Side-chain variants of an antibody Fv against a Campylobacter acyl-CoA thioester hydrolase

The surface that the antibody covers on its target, a Campylobacter acyl-CoA thioester hydrolase of the YbgC/YbaW family, is formed by strands and adjoining loops. It is rich in basic residues, with several arginines and a lysine lying beside hydrophobic side chains and exposed backbone. All structures and outcomes described here are computed rather than measured, reflecting a model's assessment of the interface.

Target sequence: MKIFYYEFIVGEDAIDVNHHANNAHYVIWMQEAANAHSNAVGDLIETNLAQNRTWMVRRHEIDYLGQLFLGDKVRVKTWTQPEKRSCSKRFYEFSKDGAPVASAVTTYVFYDLARGRPIAIPPEIAKLYED

Starting Fv: VH: QVELVQSGAEVKKPGESLKISCKGSGYTFTTNAVGWVRQAPGKGLEWMGEINIDTSYIEYSPSFQGQVTISADKSISTAYLQWSSLKASDTAMYYCARQSPFGPYFLYWGQGTLVTVSS VL: DIALTQPASVSGSPGQSITISCTGTSSDVGELPDVSWYQQHPGKAPKLMIYEDSERASGVSNRFSGSKSGNTASLTISGLQAEDEADYYCSSLDSSGTYDVFGGGTKLTVL

A model of the two together, with the target as the first chain:
């Protein structure tokens, strides 16, 4: 499953003193969308940790195109694309009523926790994000 | 700011034991793995294996499994490469190296330790 | 299981461009991923030049560039200078993603 859709409603916890969504809260929504996609395809945190493996975030990049307010219903389109054998990029498109409000990219590195270093993404994990 | 400082050159005879060291220093983000790379005279680089200096977990290259012992002392940030019985074919330069935390590439290298084994 | 094949030597004149190839030899591997390139002058430790196929390491001249197509990676040095005379190694992970592999090395001579 390459493309995944995540939906949420903007809550009071996300609103800043300017009465719109705090820019930092987008990182929380990105993590929620990524976790929902990973769970849906079977790329489970507990399974990876049992094998001494994990996805580690290297970088988040966010472009803010519009504003979000309390009660807005937001749709996140997200997908992954292998960039390198040890890295994967996750893309996000945030929309409200069909209009773009943000776009983002997360770079993940696949890590062997026992060895303490980056390793190649296992083929069985990479395959989960294919159609 | 990461430095890897190796022990000095060694001249040995076949059958002797040897333990060489690689001490890390400096504040920086890096991987916990310290790798060992061999270079025989006039030859290329060969990855021998690595140790997670924090946990002592060791991974050997299949080509070197059972031929050397990799170890570490976390309290002094030092990794070791050890032979119980040297052979003439162990004559080589030995580097330690550490990877970037952002991918599997060797960002930091020690100066090398030349090991000469001759009768 | 991957072996990385490089030409044993290449040569060029000052100011020219040269290219060093690095080819994966496993028939079961599609693209050759995560290639890095190291420069080694005589008696010195290797120095990272290129990582992640095409990314230049900090402090490395823009005369050095990397590329990859399929199972072949390339290091290109433009505006060749005398100090570029060195041995060059490519590196990647093996097919299992577990073990680091170096190419056999290429001696660059500047004539």
């Amino acid at each position: 499953m390459k493309i995944f859709y995540y939906e949420f409603i903007v809550g009071e916890d996300a609103i800043d003193v300017n009465h719109h969504a705090n820019n930092a809260h987008y990182v929380i929504w990105m993590q929620e969308a990524a976790n929902a996609h990973s769970n849906a395809v079977g790329d489970l945190i507990e399974t990876n940790l049992a094998q001494n493996r994990t996805w580690m975030v290297r970088r988040h990049e966010i472009d803010y195109l519009g504003q979000l307010f309390l009660g807005d219903k937001v749709r996140v389109k997200t997908w992954t694309q292998p960039e390198k054998r040890s890295c994967s990029k996750r893309f996000y498109e945030f929309s409200k009523d069909g209009a773009p409000v943000a776009s983002a990219v997360t770079t993940y590195v696949f890590y062997d926790l026992a060895r303490g270093r980056p390793i190649a993404i296992p083929p069985e994990i990479a395959k989960l994000y294919e159609d | 700011q990461v430095e890897l400082v190796q022990s000095g050159a060694e001249v040995k005879k076949p059958g002797e034991s040897l333990k060489i060291s690689c001490k890390g220093s400096g504040y920086t983000f890096t991987t916990n793995a310290v790798g060992w790379v061999r270079q025989a005279p006039g030859k290329g680089l060969e990855w021998m294996g690595e140790i997670n200096i924090d946990t002592s977990y060791i991974e050997y290259s299949p080509s070197f499994q059972g031929q050397v012992t990799i170890s570490a002392d976390k309290s002094i940030s030092t990794a070791y490469l050890q032979w119980s019985s040297l052979k003439a074919s162990d004559t080589a330069m030995y580097y330690c190296a550490r990877q970037s935390p952002f991918g599997p590439y060797f960002l930091y290298w020690g100066q090398g330790t030349l090991v000469t084994v001759s009768s | 299981d991957i072996a990385l094949t490089q030409p044993a030597s290449v040569s060029g004149s000052p100011g020219q461009s040269i290219t060093i190839s690095c080819t994966g030899t496993s028939s079961d591997v599609g693209e050759l991923p995560d290639v890095s390139w190291y420069q080694q002058h005589p008696g010195k430790a290797p120095k990272l030049m290129i990582y992640e196929d095409s990314e230049r390491a900090s402090g490395v001249s823009n005369r050095f560039s990397g590329s990859k197509s399929g199972n072949t990676a390339s290091l290109t040095i433009s505006g060749l200078q005398a100090e570029d005379e060195a041995d060059y190694y490519c590196s990647s992970l093996d097919s299992s993603g577990t073990y680091d592999v170096f190419g056999g090395g290429t001696k660059l001579t500047v004539l």

Heavy- and light-chain residues carry the prefixes H: and L:, and target residues have none. Numbering is sequential along each chain and follows no antibody scheme. In the starting model, H:E50 forms salt bridges with R115 and R117, L:D100 with R117, L:E52 with R58, and L:D53 with K84.

1. The first trial combines H:S100Y and H:P104N in CDR-H3. In the starting design, H:S100 only grazes P118, while H:P104 rests against S86. The pair is predicted to stabilize the complex, and both mutations are carried forward. H:N104 hydrogen-bonds to R117 and to the backbone of P118, whereas H:Y100 makes only marginal contact with R58. Other contacts shift as well: H:F102 reaches M56, for example, and L:D34 loses its bond to the S86 backbone. The new amide offers a plausible explanation, since a proline side chain cannot form such bonds, but the two contributions cannot be separated.

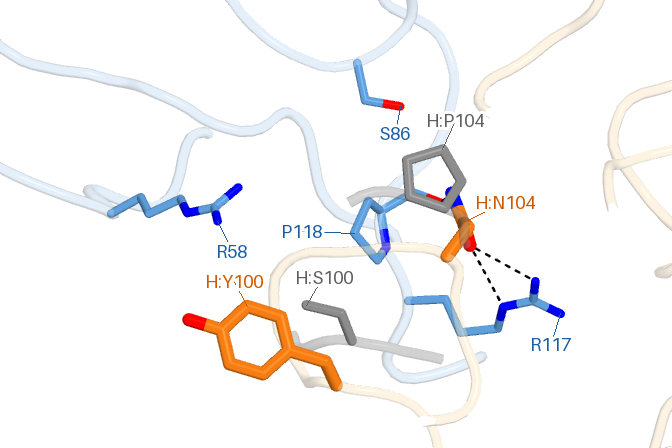
H:S100Y and H:P104N, with old side chains in gray, new ones in orange, and target residues R58, S86, R117 and P118 in blue. Each close-up shows one of several predicted models, with close polar atoms joined by dashes; the description keeps to bonds found in a majority of the models.

2. H:T55K replaces a CDR-H2 threonine that lies against A114 and hydrogen-bonds to its backbone. The variant is predicted to bind more weakly than the best design so far and is set aside. The lysine touches L113 and A114 but lacks the hydrogen bond, and H:N52 loses its own bond to the R115 backbone, although CDR-H1 gains bonds to Y111 and G116. The cost may come from the lost bonds to this loop, from placing a positive charge near R115, or from both.

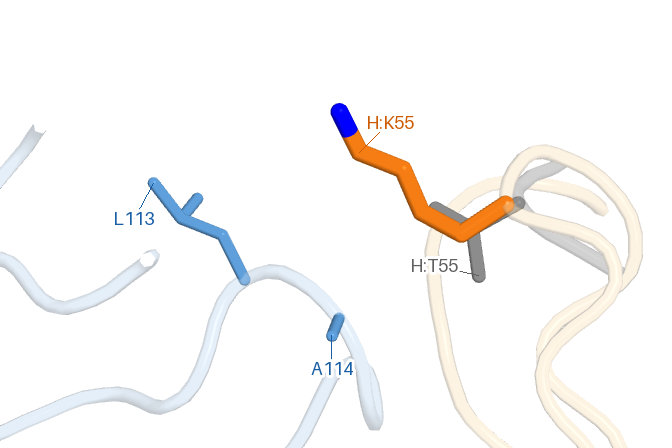
H:T55K beside target residues L113 and A114.

3. H:Q99Y changes a CDR-H3 glutamine that hydrogen-bonds to R117. This mutation is expected to enhance affinity and is retained. The tyrosine also bonds to R117, and in addition lies against it, with no contacts changing elsewhere. An aromatic ring provides a broad surface for an arginine side chain, so the gain probably comes from adding close packing while preserving the polar interaction.

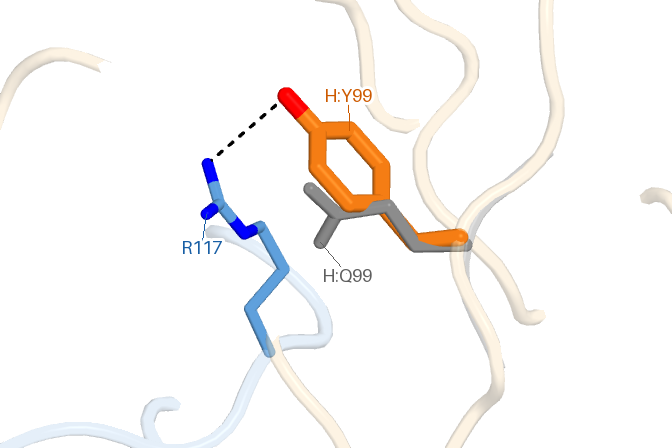
H:Q99Y and target residue R117.

4. In H:F102M, a flexible thioether side chain takes the place of a CDR-H3 ring that contacts M56 and R58. Predicted binding is essentially unchanged, and the phenylalanine stays. The methionine touches M56, V57 and R58, and its backbone forms a hydrogen bond with R58. Either hydrophobic residue seems able to cover this strand, and the additional contacts bring no evident advantage.

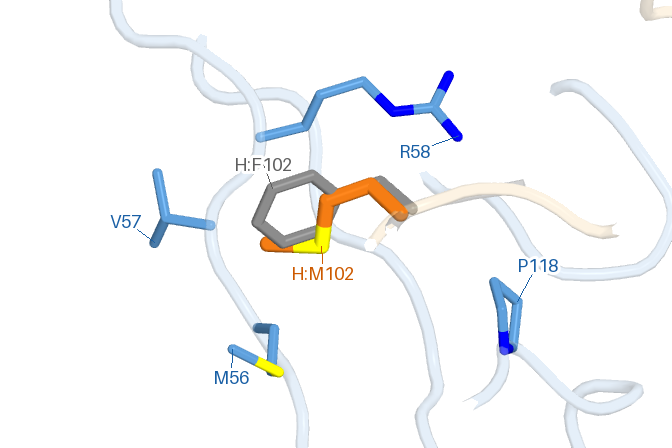
H:F102M with target residues M56, V57, R58 and P118.

5. H:T31S removes a methyl group in CDR-H1, where the threonine of the best design so far merely brushes Y111 and G116. The predicted effect is neutral, and the mutation is not kept. The serine has no persistent contact with the target, and L:P33 loses its contact with R85. In this background the threonine probably contributes too little for its methyl group to be missed.

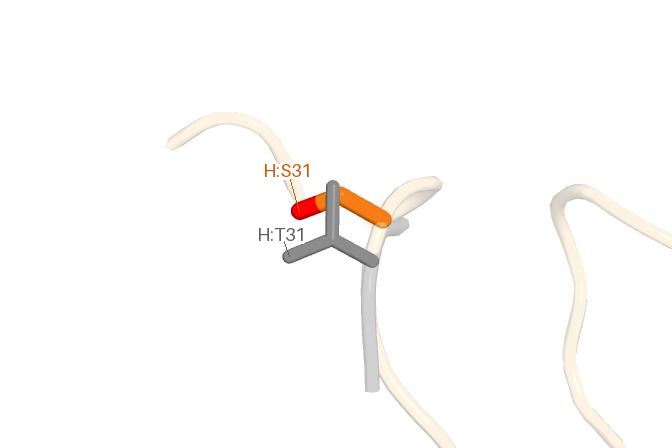
H:T31S, with no target residue near enough to be drawn.

6. This trial pairs H:N52D with H:Y57W in CDR-H2. H:N52 hydrogen-bonds to the backbone of A114 and R115 and lies against R115, while H:Y57 covers both residues. The double mutant is predicted to bind worse, so neither change is adopted. The tryptophan keeps the tyrosine's contacts, whereas the aspartate still touches R115 but makes neither hydrogen bond. The visible change is therefore at H:52, although this trial alone cannot assign the loss to either mutation.

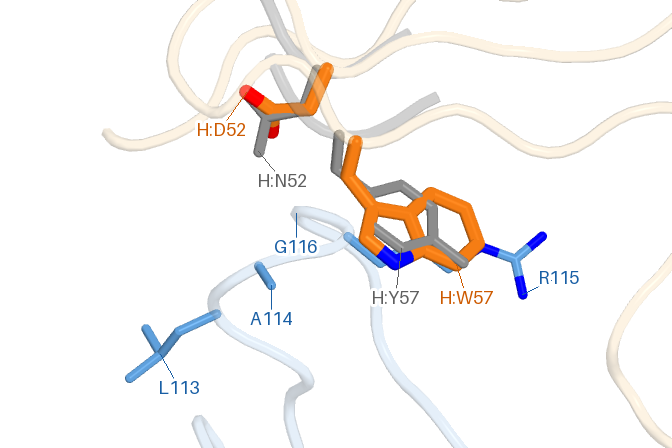
H:N52D and H:Y57W alongside target residues L113, A114, R115 and G116.

7. H:Y57W is next made alone, again replacing the ring that covers A114 and R115. Affinity is expected to stay about the same, and the tyrosine remains. The indole meets the same residues, while the contact between L:P33 and R85 lapses. Either aromatic side chain appears acceptable, which suggests that the loss in trial 6 stems from H:N52D or from its combination with the tryptophan.

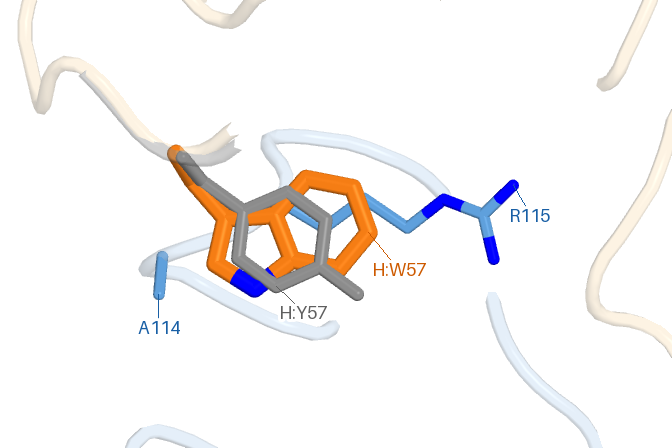
H:Y57W next to target residues A114 and R115.

8. H:T31M puts a longer, nonpolar side chain where the threonine lightly touches Y111 and G116. The complex is predicted to be about as stable as before, and the mutation is not carried forward. The methionine settles against M56 and Y111, and L:P33 again parts from R85. The contacts do not clearly explain why the added hydrophobic packing brings no benefit.

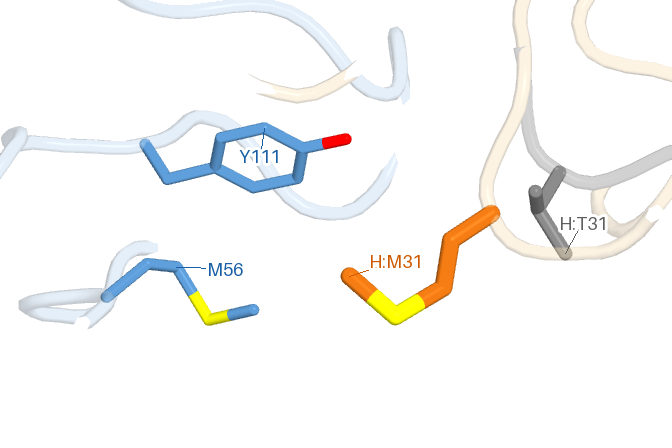
H:T31M with target residues M56 and Y111.

9. H:P101L replaces a CDR-H3 proline that has only glancing contact with Y111, G116 and P118. The resulting Fv is predicted to bind more tightly and becomes the best design so far. The backbone of H:L101 hydrogen-bonds to Y111, and neighbouring H:F102 extends its contacts to V57 and V109. Replacing proline frees a backbone NH and relaxes a conformational restriction, so the benefit may owe more to the fit of the loop than to the leucine side chain itself.

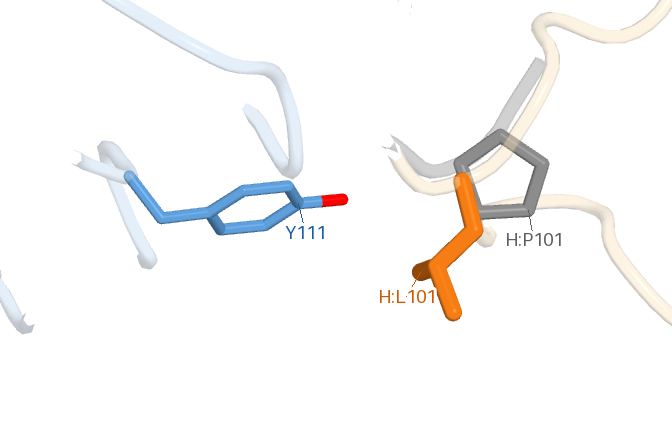
H:P101L and target residue Y111.

10. H:T31S is now combined with H:Y100F. In the best design so far, H:T31 sits against G116 and hydrogen-bonds to both its backbone and Y111, while H:Y100 scarcely reaches R58. Little change in binding is predicted, and neither mutation is kept. The serine retains only the bond to the G116 backbone, and the phenylalanine is as peripheral as the tyrosine. Unless opposing effects cancel, neither the threonine methyl nor the tyrosine hydroxyl seems important.

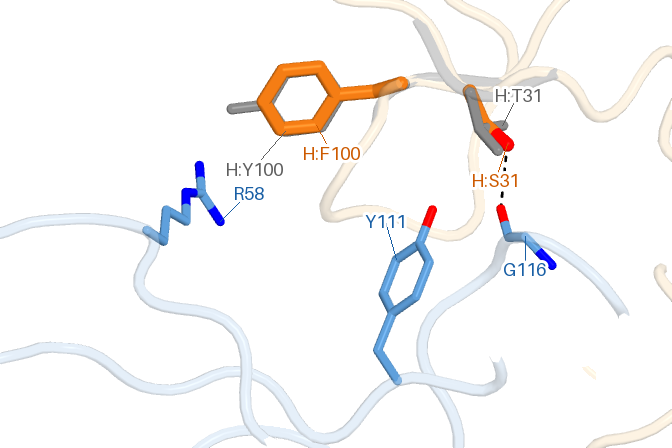
H:T31S and H:Y100F with target residues R58, Y111 and G116.

11. H:E50D shortens the CDR-H2 acid that lies against R115 and R117 and forms salt bridges with both. The variant is predicted to bind about equally well, leaving the glutamate in place. The aspartate gives up the packing but keeps both salt bridges. Nearby, H:N52 exchanges its bond to the R115 backbone for one to that of L113, and H:E59 touches R115. Charge pairing may thus matter more here than side-chain length.

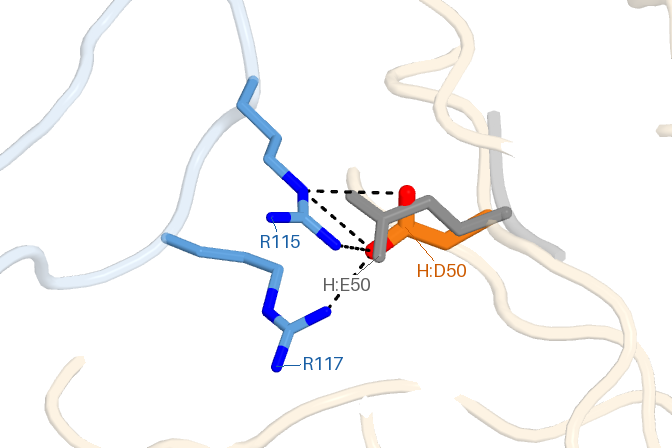
H:E50D with target residues R115 and R117.

12. H:Y99E substitutes an acid for the tyrosine that both rests on R117 and hydrogen-bonds to it. The predicted effect is negative, and the tyrosine is retained. The glutamate forms a salt bridge with R117 but lacks the ring's packing. H:A33 also loses contact with R117 and H:T31 its bond to Y111, although H:E59 and H:L101 gain contacts. Because H:E50 and L:D100 already pair with R117, another carboxylate probably offers less than an aromatic surface does.

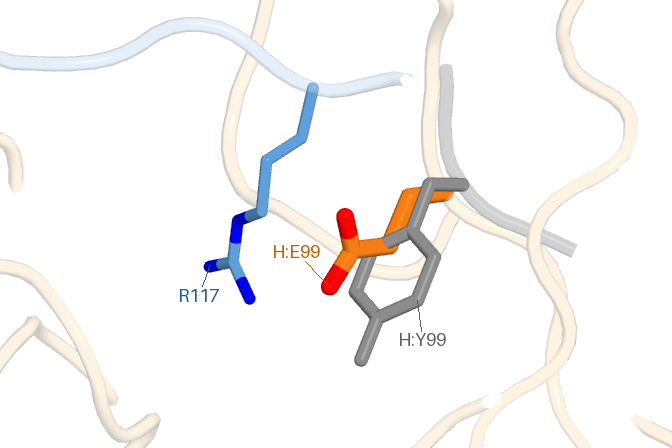
H:Y99E beside target residue R117.

13. H:N52E replaces the asparagine that touches R115 and bonds to the backbone of A114 and R115. No appreciable change in affinity is expected, and the asparagine stays. The glutamate keeps contact with R115 but loses both hydrogen bonds, and H:A33 no longer meets R117. Loss of these same bonds is therefore unlikely to be the whole explanation for trial 6. The longer acid may place its charge more favorably near R115, though no salt bridge appears to support this.

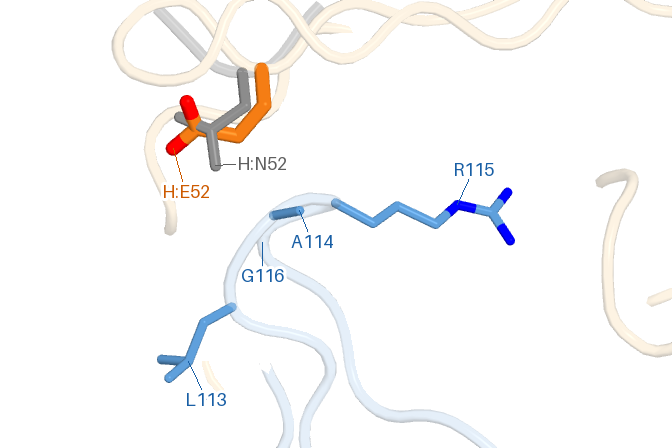
H:N52E alongside target residues L113, A114, R115 and G116.

14. H:Y99N exchanges the tyrosine, with its hydrogen bond and close contact to R117, for a short amide. The mutation is predicted to destabilize the complex and is discarded. The asparagine hardly reaches R117, H:A33 loses contact with that arginine, and H:T31 loses its bonds to Y111 and G116, although H:L101 gains packing against Y111. As with glutamine and glutamate at this position, the likely shortcoming is the absence of a ring against R117.

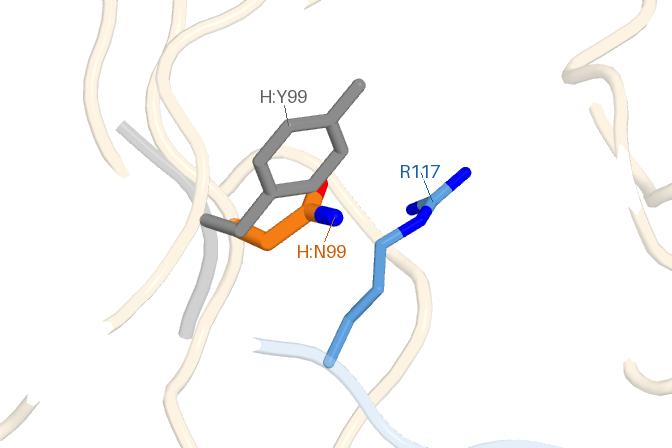
H:Y99N and target residue R117.

The best design overall is that of trial 9, which carries H:Q99Y, H:S100Y, H:P101L and H:P104N. It is predicted to bind far better than the starting Fv, and its interface is modelled with confidence.

Final Fv: VH: QVELVQSGAEVKKPGESLKISCKGSGYTFTTNAVGWVRQAPGKGLEWMGEINIDTSYIEYSPSFQGQVTISADKSISTAYLQWSSLKASDTAMYYCARYYLFGNYFLYWGQGTLVTVSS VL: DIALTQPASVSGSPGQSITISCTGTSSDVGELPDVSWYQQHPGKAPKLMIYEDSERASGVSNRFSGSKSGNTASLTISGLQAEDEADYYCSSLDSSGTYDVFGGGTKLTVL

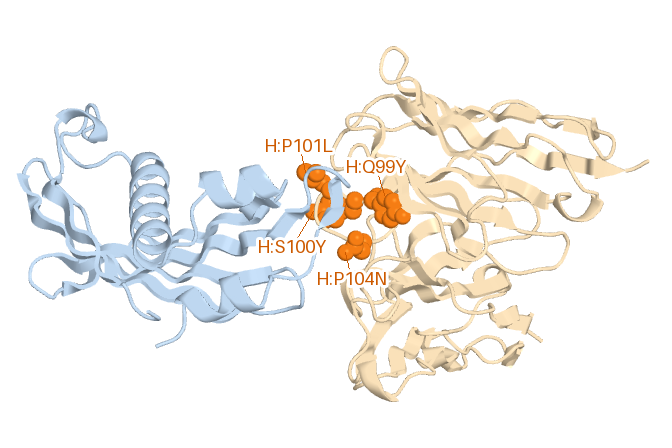
The final complex, with the target in pale blue, the Fv in pale orange, and the side chains that differ from the start as orange spheres.

Taken together, the predictions favor a binder that surrounds R117 with complementary groups: acids at H:50 and L:100, a tyrosine at H:99, and a hydrogen-bonding asparagine at H:104, the last tested only together with H:S100Y. They also favor leucine over proline at H:101, where the backbone bonds to Y111, and accept phenylalanine or methionine at H:102 over the strand from M56 to R58. The loop at A114 and R115 is met by small polar residues at H:52 and H:55 and an aromatic ring at H:57, while L:E52 and L:D34 pair with R58 and K84. The substitutions tried at H:31 make little predicted difference, as does shortening the acid at H:50. The changes to avoid, by the same predictions, are lysine at H:55, aspartate at H:52 together with tryptophan at H:57, and an acid or amide in place of the ring at H:99, even when the exchange creates a salt bridge.